The surface that this nanobody covered on its target, SH3 domain-binding glutamic acid-rich-like protein, ran from a helix through a short loop to the edge of a β-strand, and it was studded with glutamates. No binding was measured: the structures were predictions, and every outcome was inferred from them.

Target sequence: MVIRVFIASSSGFVAIKKKQQDVVRFLEANKIEFEEVDITMSEEQRQWMYKNVPPEKKPAQGNPLPPQIFNGDRYCGDYDSFFESKESNTVFSFLGLKPRLTSKVGKSYLILV

Starting nanobody: EVQLVESGGGLVQPGGSLRLSCAASGFTISDYIMSWVRQAPGKGLEWIGRILRFGVTDYNPSLKSLVTISRDNSKNTLYLQMNSLRAEDTATYYCARGRKGIHYAGVEDLAYWGQGTTVTVSS

Co-folded model of the target and the binder:
Amino acid sequence: MVIRVFIASSSGFVAIKKKQQDVVRFLEANKIEFEEVDITMSEEQRQWMYKNVPPEKKPAQGNPLPPQIFNGDRYCGDYDSFFESKESNTVFSFLGLKPRLTSKVGKSYLILV
Amino acid sequence: EVQLVESGGGLVQPGGSLRLSCAASGFTISDYIMSWVRQAPGKGLEWIGRILRFGVTDYNPSLKSLVTISRDNSKNTLYLQMNSLRAEDTATYYCARGRKGIHYAGVEDLAYWGQGTTVTVSS
Repeated sequence: MVIRVFIASSSGFVAIKKKQQDVVRFLEANKIEFEEVDITMSEEQRQWMYKNVPPEKKPAQGNPLPPQIFNGDRYCGDYDSFFESKESNTVFSFLGLKPRLTSKVGKSYLILV
Repeated sequence: EVQLVESGGGLVQPGGSLRLSCAASGFTISDYIMSWVRQAPGKGLEWIGRILRFGVTDYNPSLKSLVTISRDNSKNTLYLQMNSLRAEDTATYYCARGRKGIHYAGVEDLAYWGQGTTVTVSS
């Protein structure tokens, strides 16, 4: 399964942009593989995000705001949940990932021609 | 038009050092994951490493002690520093750009490639 971070690349709100960057920076720093899903670029993906955030996690008014984090189709959480998981050292559990082994486990870095 | 142009290759003696450059145009390199890949004569592609959008570097474990990837965003240029070169480091070296929003290691998701620069390590 692949971590997916739903983002809005053209958001006019600085706070949303900063939150999106904070998620990406953290995933990069931990070398976690992921995809950005830009809801500015796709109405289909925006509607998917709105539909797939669990009802109990949706705001009382309006639609869920990016960033929203999924593992495949499984909802992980929003920025506040992500931040809390960092504060409690539970980020890998929050993302549904096991800790990465430090030796000899990894991707093939050689492709034969 | 996206273009990547490698330079700085040439003949170097064993134990020597070399810095390769990759001049990018048509896009801003700090917006993408940028990678170095090499291909020794008669061999397959070998992923060297990458620099992530926010500057973290990630290396092939077998090459980690020999190479350093950096960039100069004001020059839109990617660099590969190589030290303690050996004959087996003889190869054509390529820079490559990942797909936007895709954060995978390795060569399979690299979308744009330069033409390469050749490094020969020989006495």

With each chain numbered sequentially, not by an antibody scheme, the binder's CDR2 loop lay along the target from Gln21 to Lys31, while CDR3 followed Glu33 to Glu36. Parts of the framework and CDR3 also met the target's C-terminal tail. Each mutant was made from, and compared with, the best sequence so far, called the working design.

R53L replaced a CDR2 arginine that formed a salt bridge with target Glu36 and a backbone hydrogen bond to Glu28. The substitution was expected to hurt badly, and no reliable complex was predicted. Leucine cannot pair with a carboxylate, so the lost charge may have mattered in this sequence context.

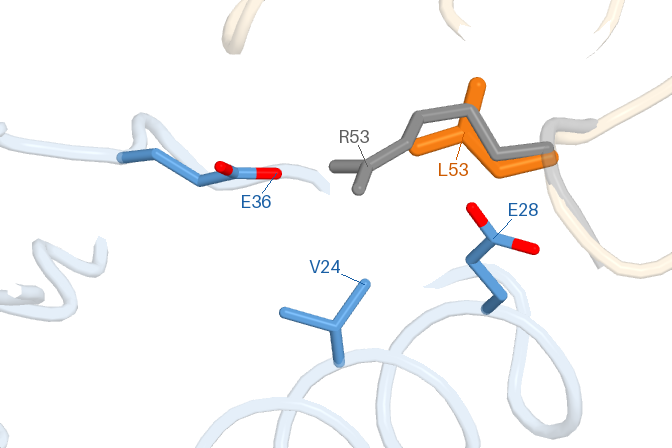
R53L overlaid on the earlier pose, with the old side chain gray, the new one orange, and target Val24, Glu28 and Glu36 blue. Throughout, dashed lines are the polar contacts of just the one model drawn; the text follows the consensus of the predictions, so the two can differ.

D58S changed the CDR2 aspartate that rested against target Lys31. It was computed to be strongly unfavorable, leaving the binder's placement uncertain. Serine is shorter and neutral, and probably made a poorer partner for the positively charged lysine.

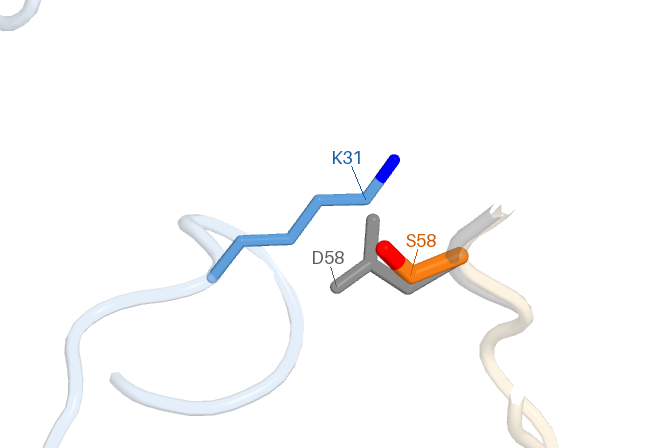
D58S overlaid on the earlier pose, beside target Lys31.

In CDR3, G101L added a side chain to a glycine whose backbone hydrogen-bonded to that of target Glu36. This was expected to hurt severely. No dependable pose emerged, but backbone pairing brings two chains close together, and leucine may not have had room.

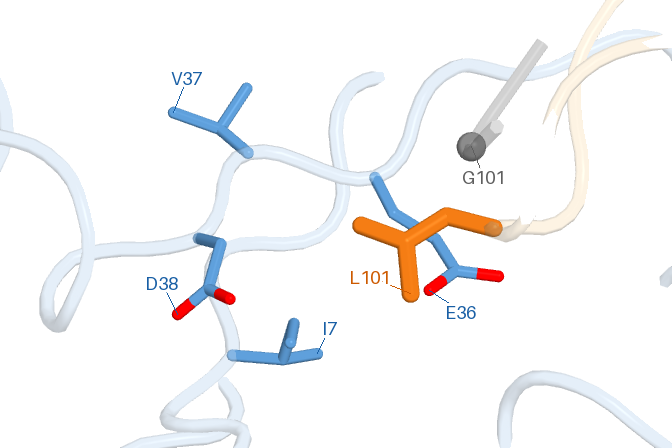
G101L overlaid on the earlier pose, near target Ile7, Glu36, Val37 and Asp38.

G55S/G101V altered the same glycine along with binder Gly55, which only grazed target Glu28. The pair was computed to be highly unfavorable and gave no trustworthy complex. Branched valine could have disturbed the backbone pairing, although its effect could not be separated from the serine's.

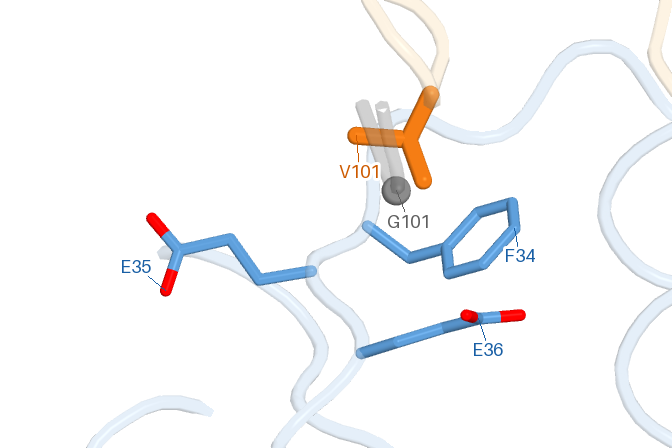
G101V with target Phe34, Glu35 and Glu36.

F54Q/H103Y changed both binder loops. Phe54 lay across Gln21, Val24, Arg25 and Glu28 of the target helix. His103 paired backbones with target Phe34, leaned on Phe34 and Glu36, and hydrogen-bonded to Glu36. Together the substitutions were expected to hurt greatly, and the binder found no clear position. Either lost helix packing or a misfit at the strand could have been responsible.

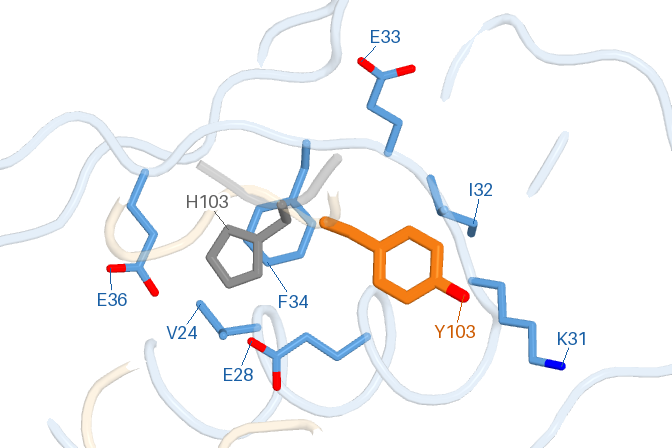
H103Y amid target residues including Glu28, Phe34 and Glu36.

H103Y alone replaced the histidine at target Phe34 and Glu36 while keeping binder Phe54. The computed effect was again very unfavorable, with no settled pose. Tyrosine was therefore enough to do the damage, perhaps because its larger ring could not reproduce histidine's fit and hydrogen bond.

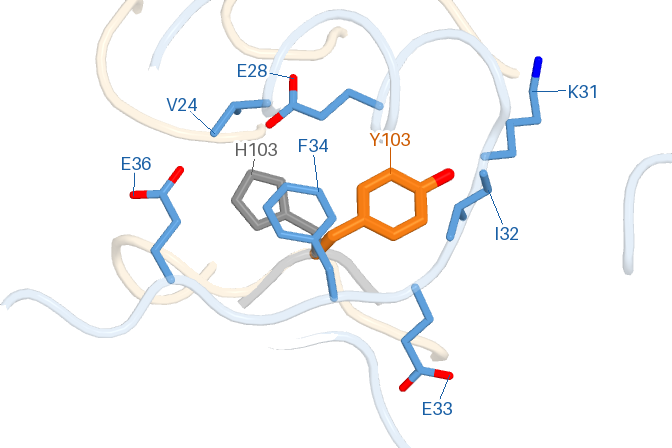
H103Y with target Val24, Glu28, Phe34, Glu36 and their neighbors.

H103L put an aliphatic side chain in the same spot against the target strand. It was expected to hurt considerably, and the complex could not be modelled with confidence. Leucine is close to histidine in size but has no polar group to offer target Glu36, which suggested that filling the space was insufficient.

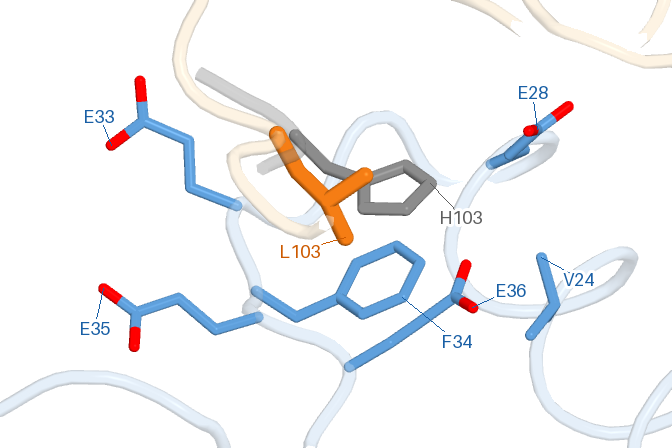
H103L overlaid on the earlier pose, near target Glu33, Phe34, Glu35 and Glu36.

R53H exchanged the binder arginine that reached target Glu36 for a histidine. This was computed to be markedly unfavorable, and no convincing arrangement remained. Short and mostly uncharged at neutral pH, histidine probably gave up the salt bridge without supplying enough in return.

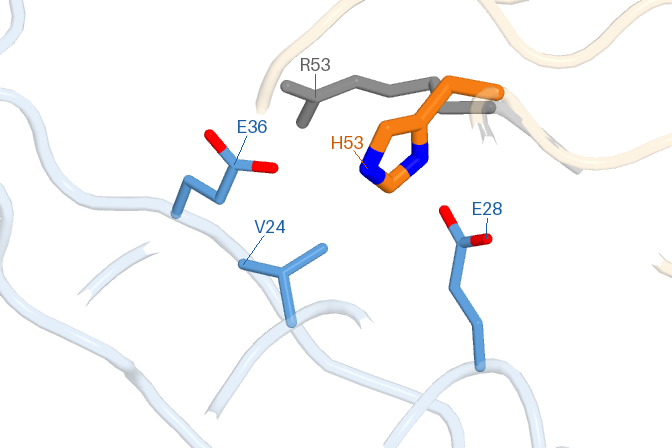
R53H overlaid on the earlier pose, near target Val24, Glu28 and Glu36.

H103F kept a flat ring where binder His103 had met target Phe34 and Glu36. It was expected to hurt a great deal and produced no reliable pose. Phenylalanine lacks histidine's ring nitrogens, so aromatic character alone seemed unable to serve this position.

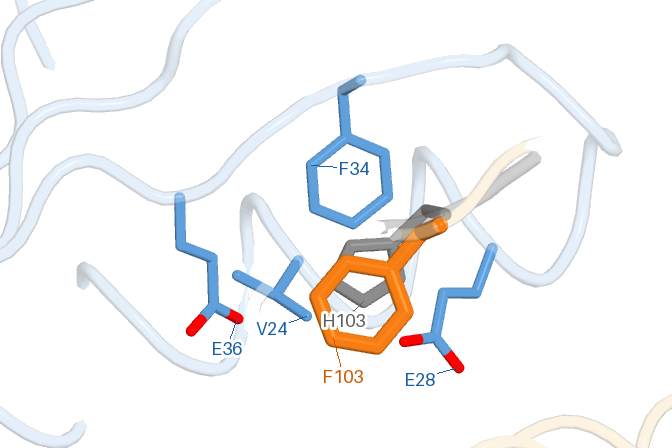
H103F with target Val24, Glu28, Phe34 and Glu36.

F54R placed a positive charge where the binder's phenylalanine covered the target helix from Gln21 to Glu28. The change was computed to be deeply unfavorable, with the binding geometry unresolved. Although target Glu28 was nearby, so was Arg25, and a flexible, charged chain was probably a poor replacement for a nonpolar ring over Val24.

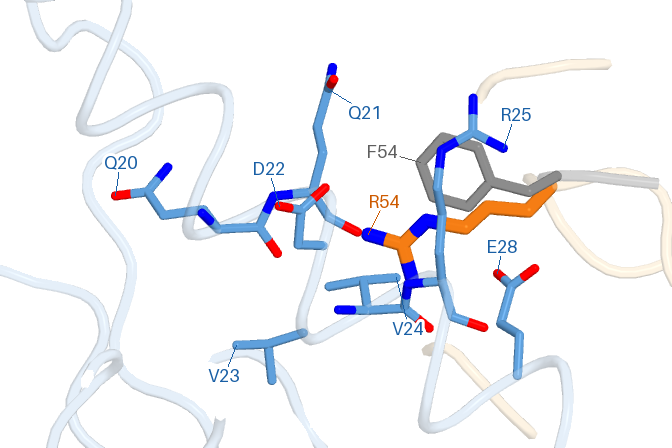
F54R overlaid on the earlier pose, near target Gln21, Val24, Arg25 and Glu28.

D109A removed a CDR3 aspartate that had no consistent contact with the target. It was expected to help, and the mutant became the working design. Ala109 made no lasting contact either, but binder Arg53 gained a salt bridge to target Glu28. Removing a negative charge may have eased repulsion from this acidic surface or left the arginine freer to engage it.

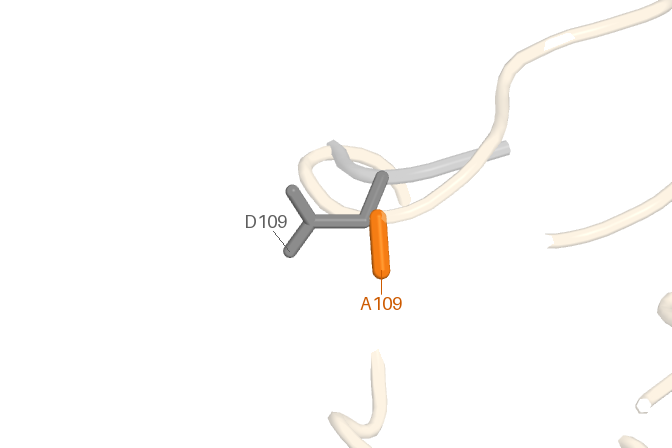
D109A, with no target residue close enough to be drawn.

With Ala109 carried forward, G101R replaced the glycine paired with the backbone of target Glu36. It was computed to be strongly unfavorable, and no credible complex formed. Even a charge complementary to the glutamate fared like leucine, pointing to a need for glycine's small size or backbone flexibility.

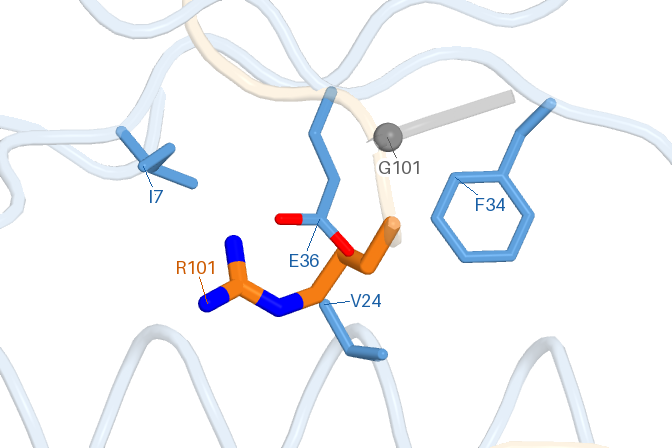
G101R overlaid on the earlier pose, near target Ile7, Val24, Phe34 and Glu36.

D58G stripped away the binder side chain that lay against target Lys31. This was expected to hurt sharply and left the pose undefined. As with serine, losing an acidic neighbor for the lysine was a plausible cause, and glycine may also have loosened the backbone.

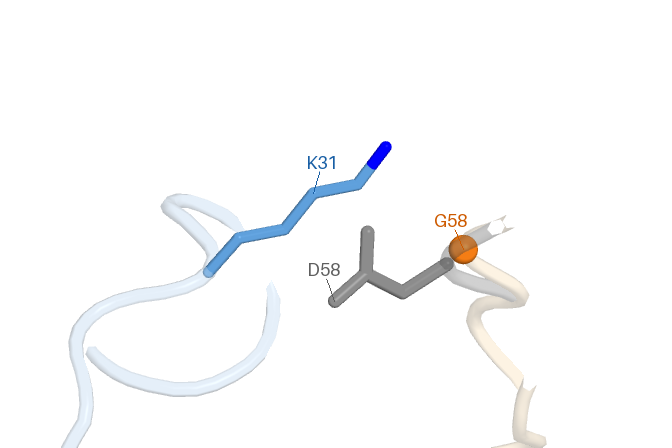
D58G overlaid on the earlier pose, beside target Lys31.

L52I/V56Y changed binder Leu52, which pressed against target Glu28, and Val56, which in the working design only brushed Glu28, Ala29 and Lys31. The combination was computed to be very unfavorable, without a dependable structure. Altered branching at 52 or added bulk at 56 could each have unseated CDR2.

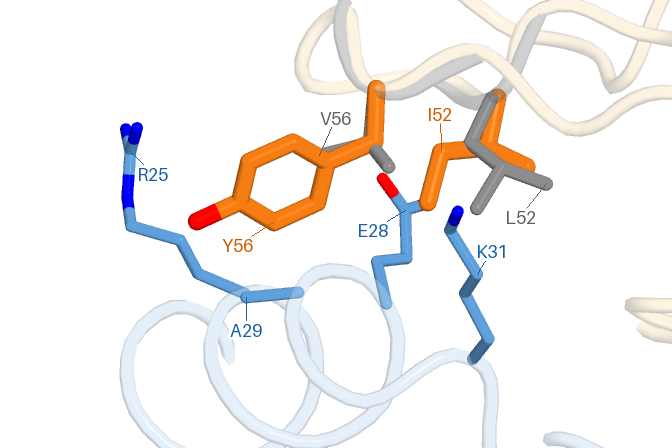
L52I/V56Y overlaid on the earlier pose, near target Arg25, Glu28, Ala29 and Lys31.

D58Q/I102F replaced the aspartate beside target Lys31 and the CDR3 isoleucine resting on target Glu35. The mutant was expected to hurt predicted binding substantially, and it could not be placed reliably. That agreed with the other losses of charge at 58, though the bulkier phenylalanine might also have contributed.

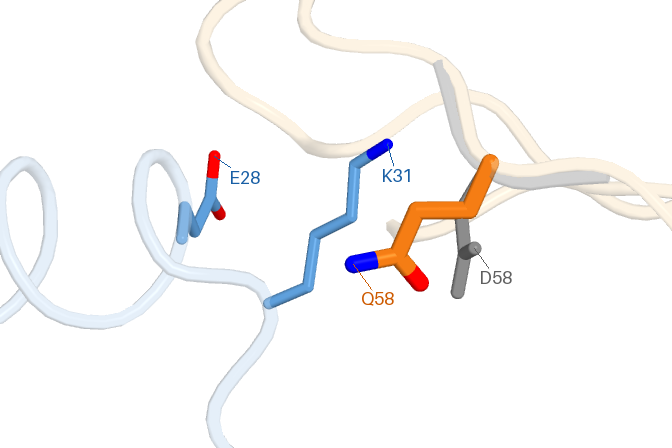
D58Q overlaid on the earlier pose, near target Glu28 and Lys31.

T57W/H103Y altered binder Thr57, which made a backbone hydrogen bond to target Lys31, and the histidine at target Phe34 and Glu36. It was computed to be highly unfavorable, with no clear binding mode. H103Y had already been damaging by itself, so little could be concluded about the tryptophan.

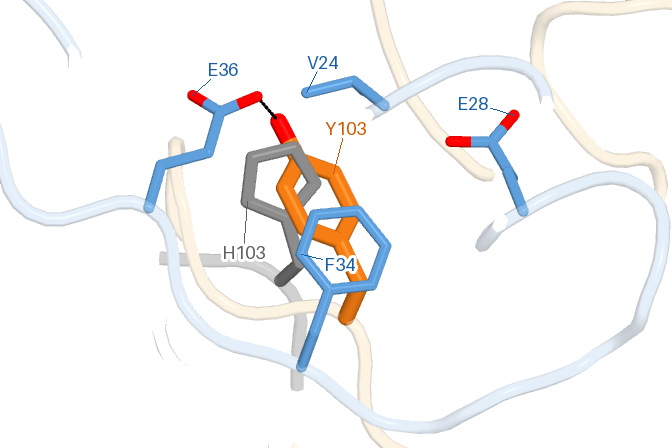
H103Y with target Val24, Glu28, Phe34 and Glu36.

R53Y replaced the arginine that now formed salt bridges with target Glu28 and Glu36. The substitution was computed to be favorable and joined D109A in the working design. Tyr53 gave up the salt bridges, kept the backbone hydrogen bond to Glu28, and settled against target Val24 and Glu28. Packing on the helix apparently more than repaid the lost charge pairing.

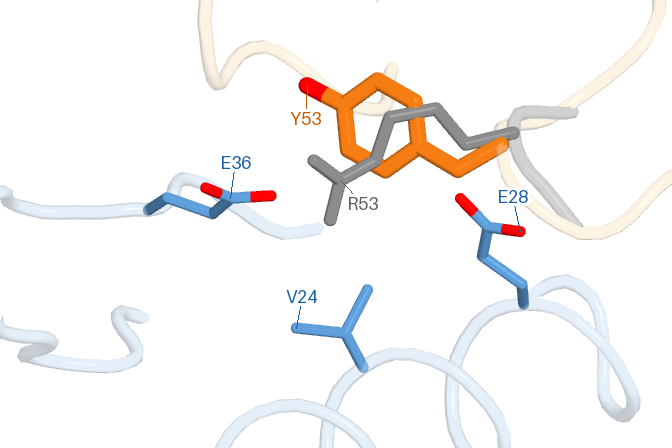
R53Y with target Val24, Glu28 and Glu36.

Y53L/V107I exchanged that tyrosine on target Val24 and Glu28 and enlarged binder Val107, which by then had no persistent target contact. The pair was expected to help, and both were carried forward. Leu53 retained the backbone hydrogen bond and packing at Glu28 but not the Val24 contact, while Ile107 had no stable partner on the target. These contacts did not explain the gain, and neither substitution could be credited alone. Leucine at 53 had been very unfavorable in the starting design, so its effect seemed to depend on Ala109, Ile107 or both.

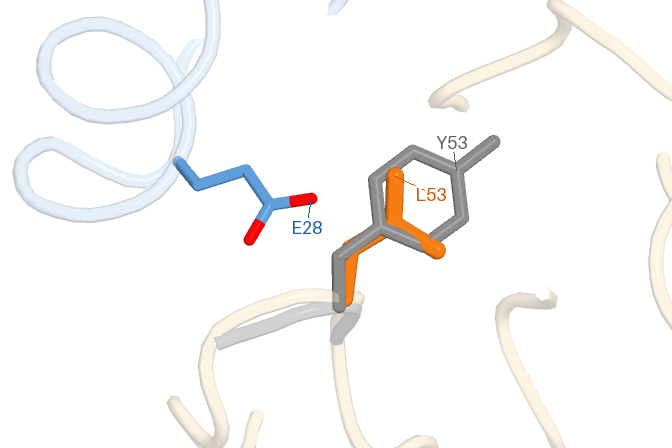
Y53L beside target Glu28, with the old binder overlaid on the new pose.

H103I introduced a branched, nonpolar residue in place of the histidine bonded to target Phe34 and Glu36. It was expected to hurt severely, and no trustworthy pose was found. Like the other replacements here, isoleucine probably could not combine a compact fit with a side-chain hydrogen bond to Glu36.

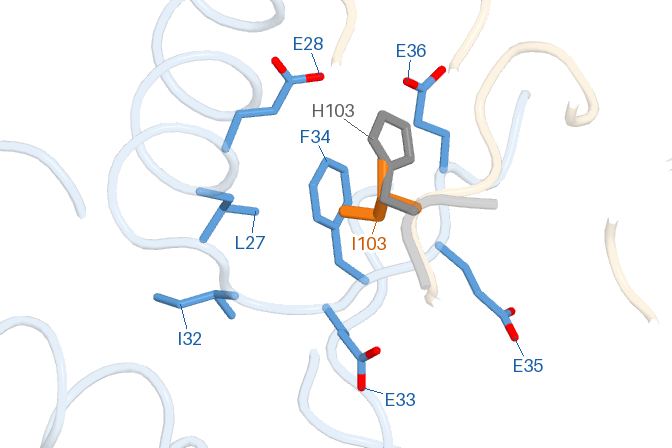
H103I overlaid on the earlier pose, near target Glu28, Ile32, Phe34 and Glu36.

The best design overall was R53L/V107I/D109A, computed to be far more favorable than the start. Its confidently predicted interface rested on CDR2 and CDR3 and no longer included the contacts with the target's tail.

Final nanobody: EVQLVESGGGLVQPGGSLRLSCAASGFTISDYIMSWVRQAPGKGLEWIGRILLFGVTDYNPSLKSLVTISRDNSKNTLYLQMNSLRAEDTATYYCARGRKGIHYAGIEALAYWGQGTTVTVSS

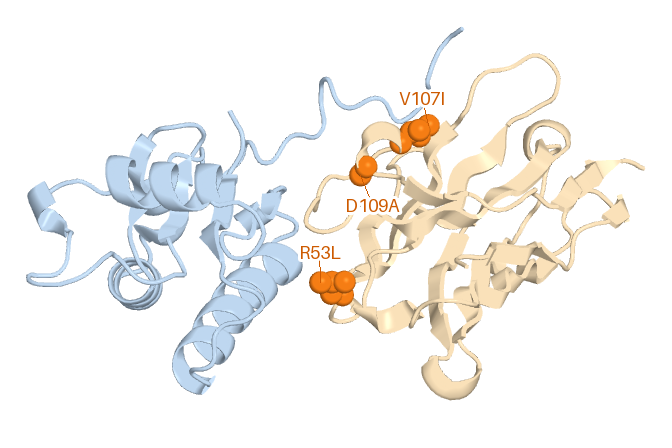
The whole final complex, with the target pale blue, the binder pale orange, and side chains that differ from the start as orange spheres.

Along the target's strand, the predictions favored a binder that paired backbones through Gly101 and His103, with no side chain at 101 and a compact, hydrogen-bonding ring at 103. Binder Ile102, Tyr104 and Ala105 extended this patch over target Glu33 and Glu35, though none was varied alone. On the helix and adjoining loop, they favored a nonpolar ring at binder position 54 and an acidic residue at 58 next to target Lys31, with Leu52, Val56 and Thr57 supplying nearby contacts.

Binder position 53 kept its backbone hydrogen bond to target Glu28 in every working design, and once Asp109 was gone it could carry an uncharged packing residue, either tyrosine or, alongside Ile107, leucine. The predictions argued against bulk at 101, larger or purely nonpolar side chains at 103, loss of the acid at 58, and keeping the aspartate at 109. Acidic as this surface was, they also disfavored adding arginine at 54 or 101, where fit appeared to matter more than complementary charge.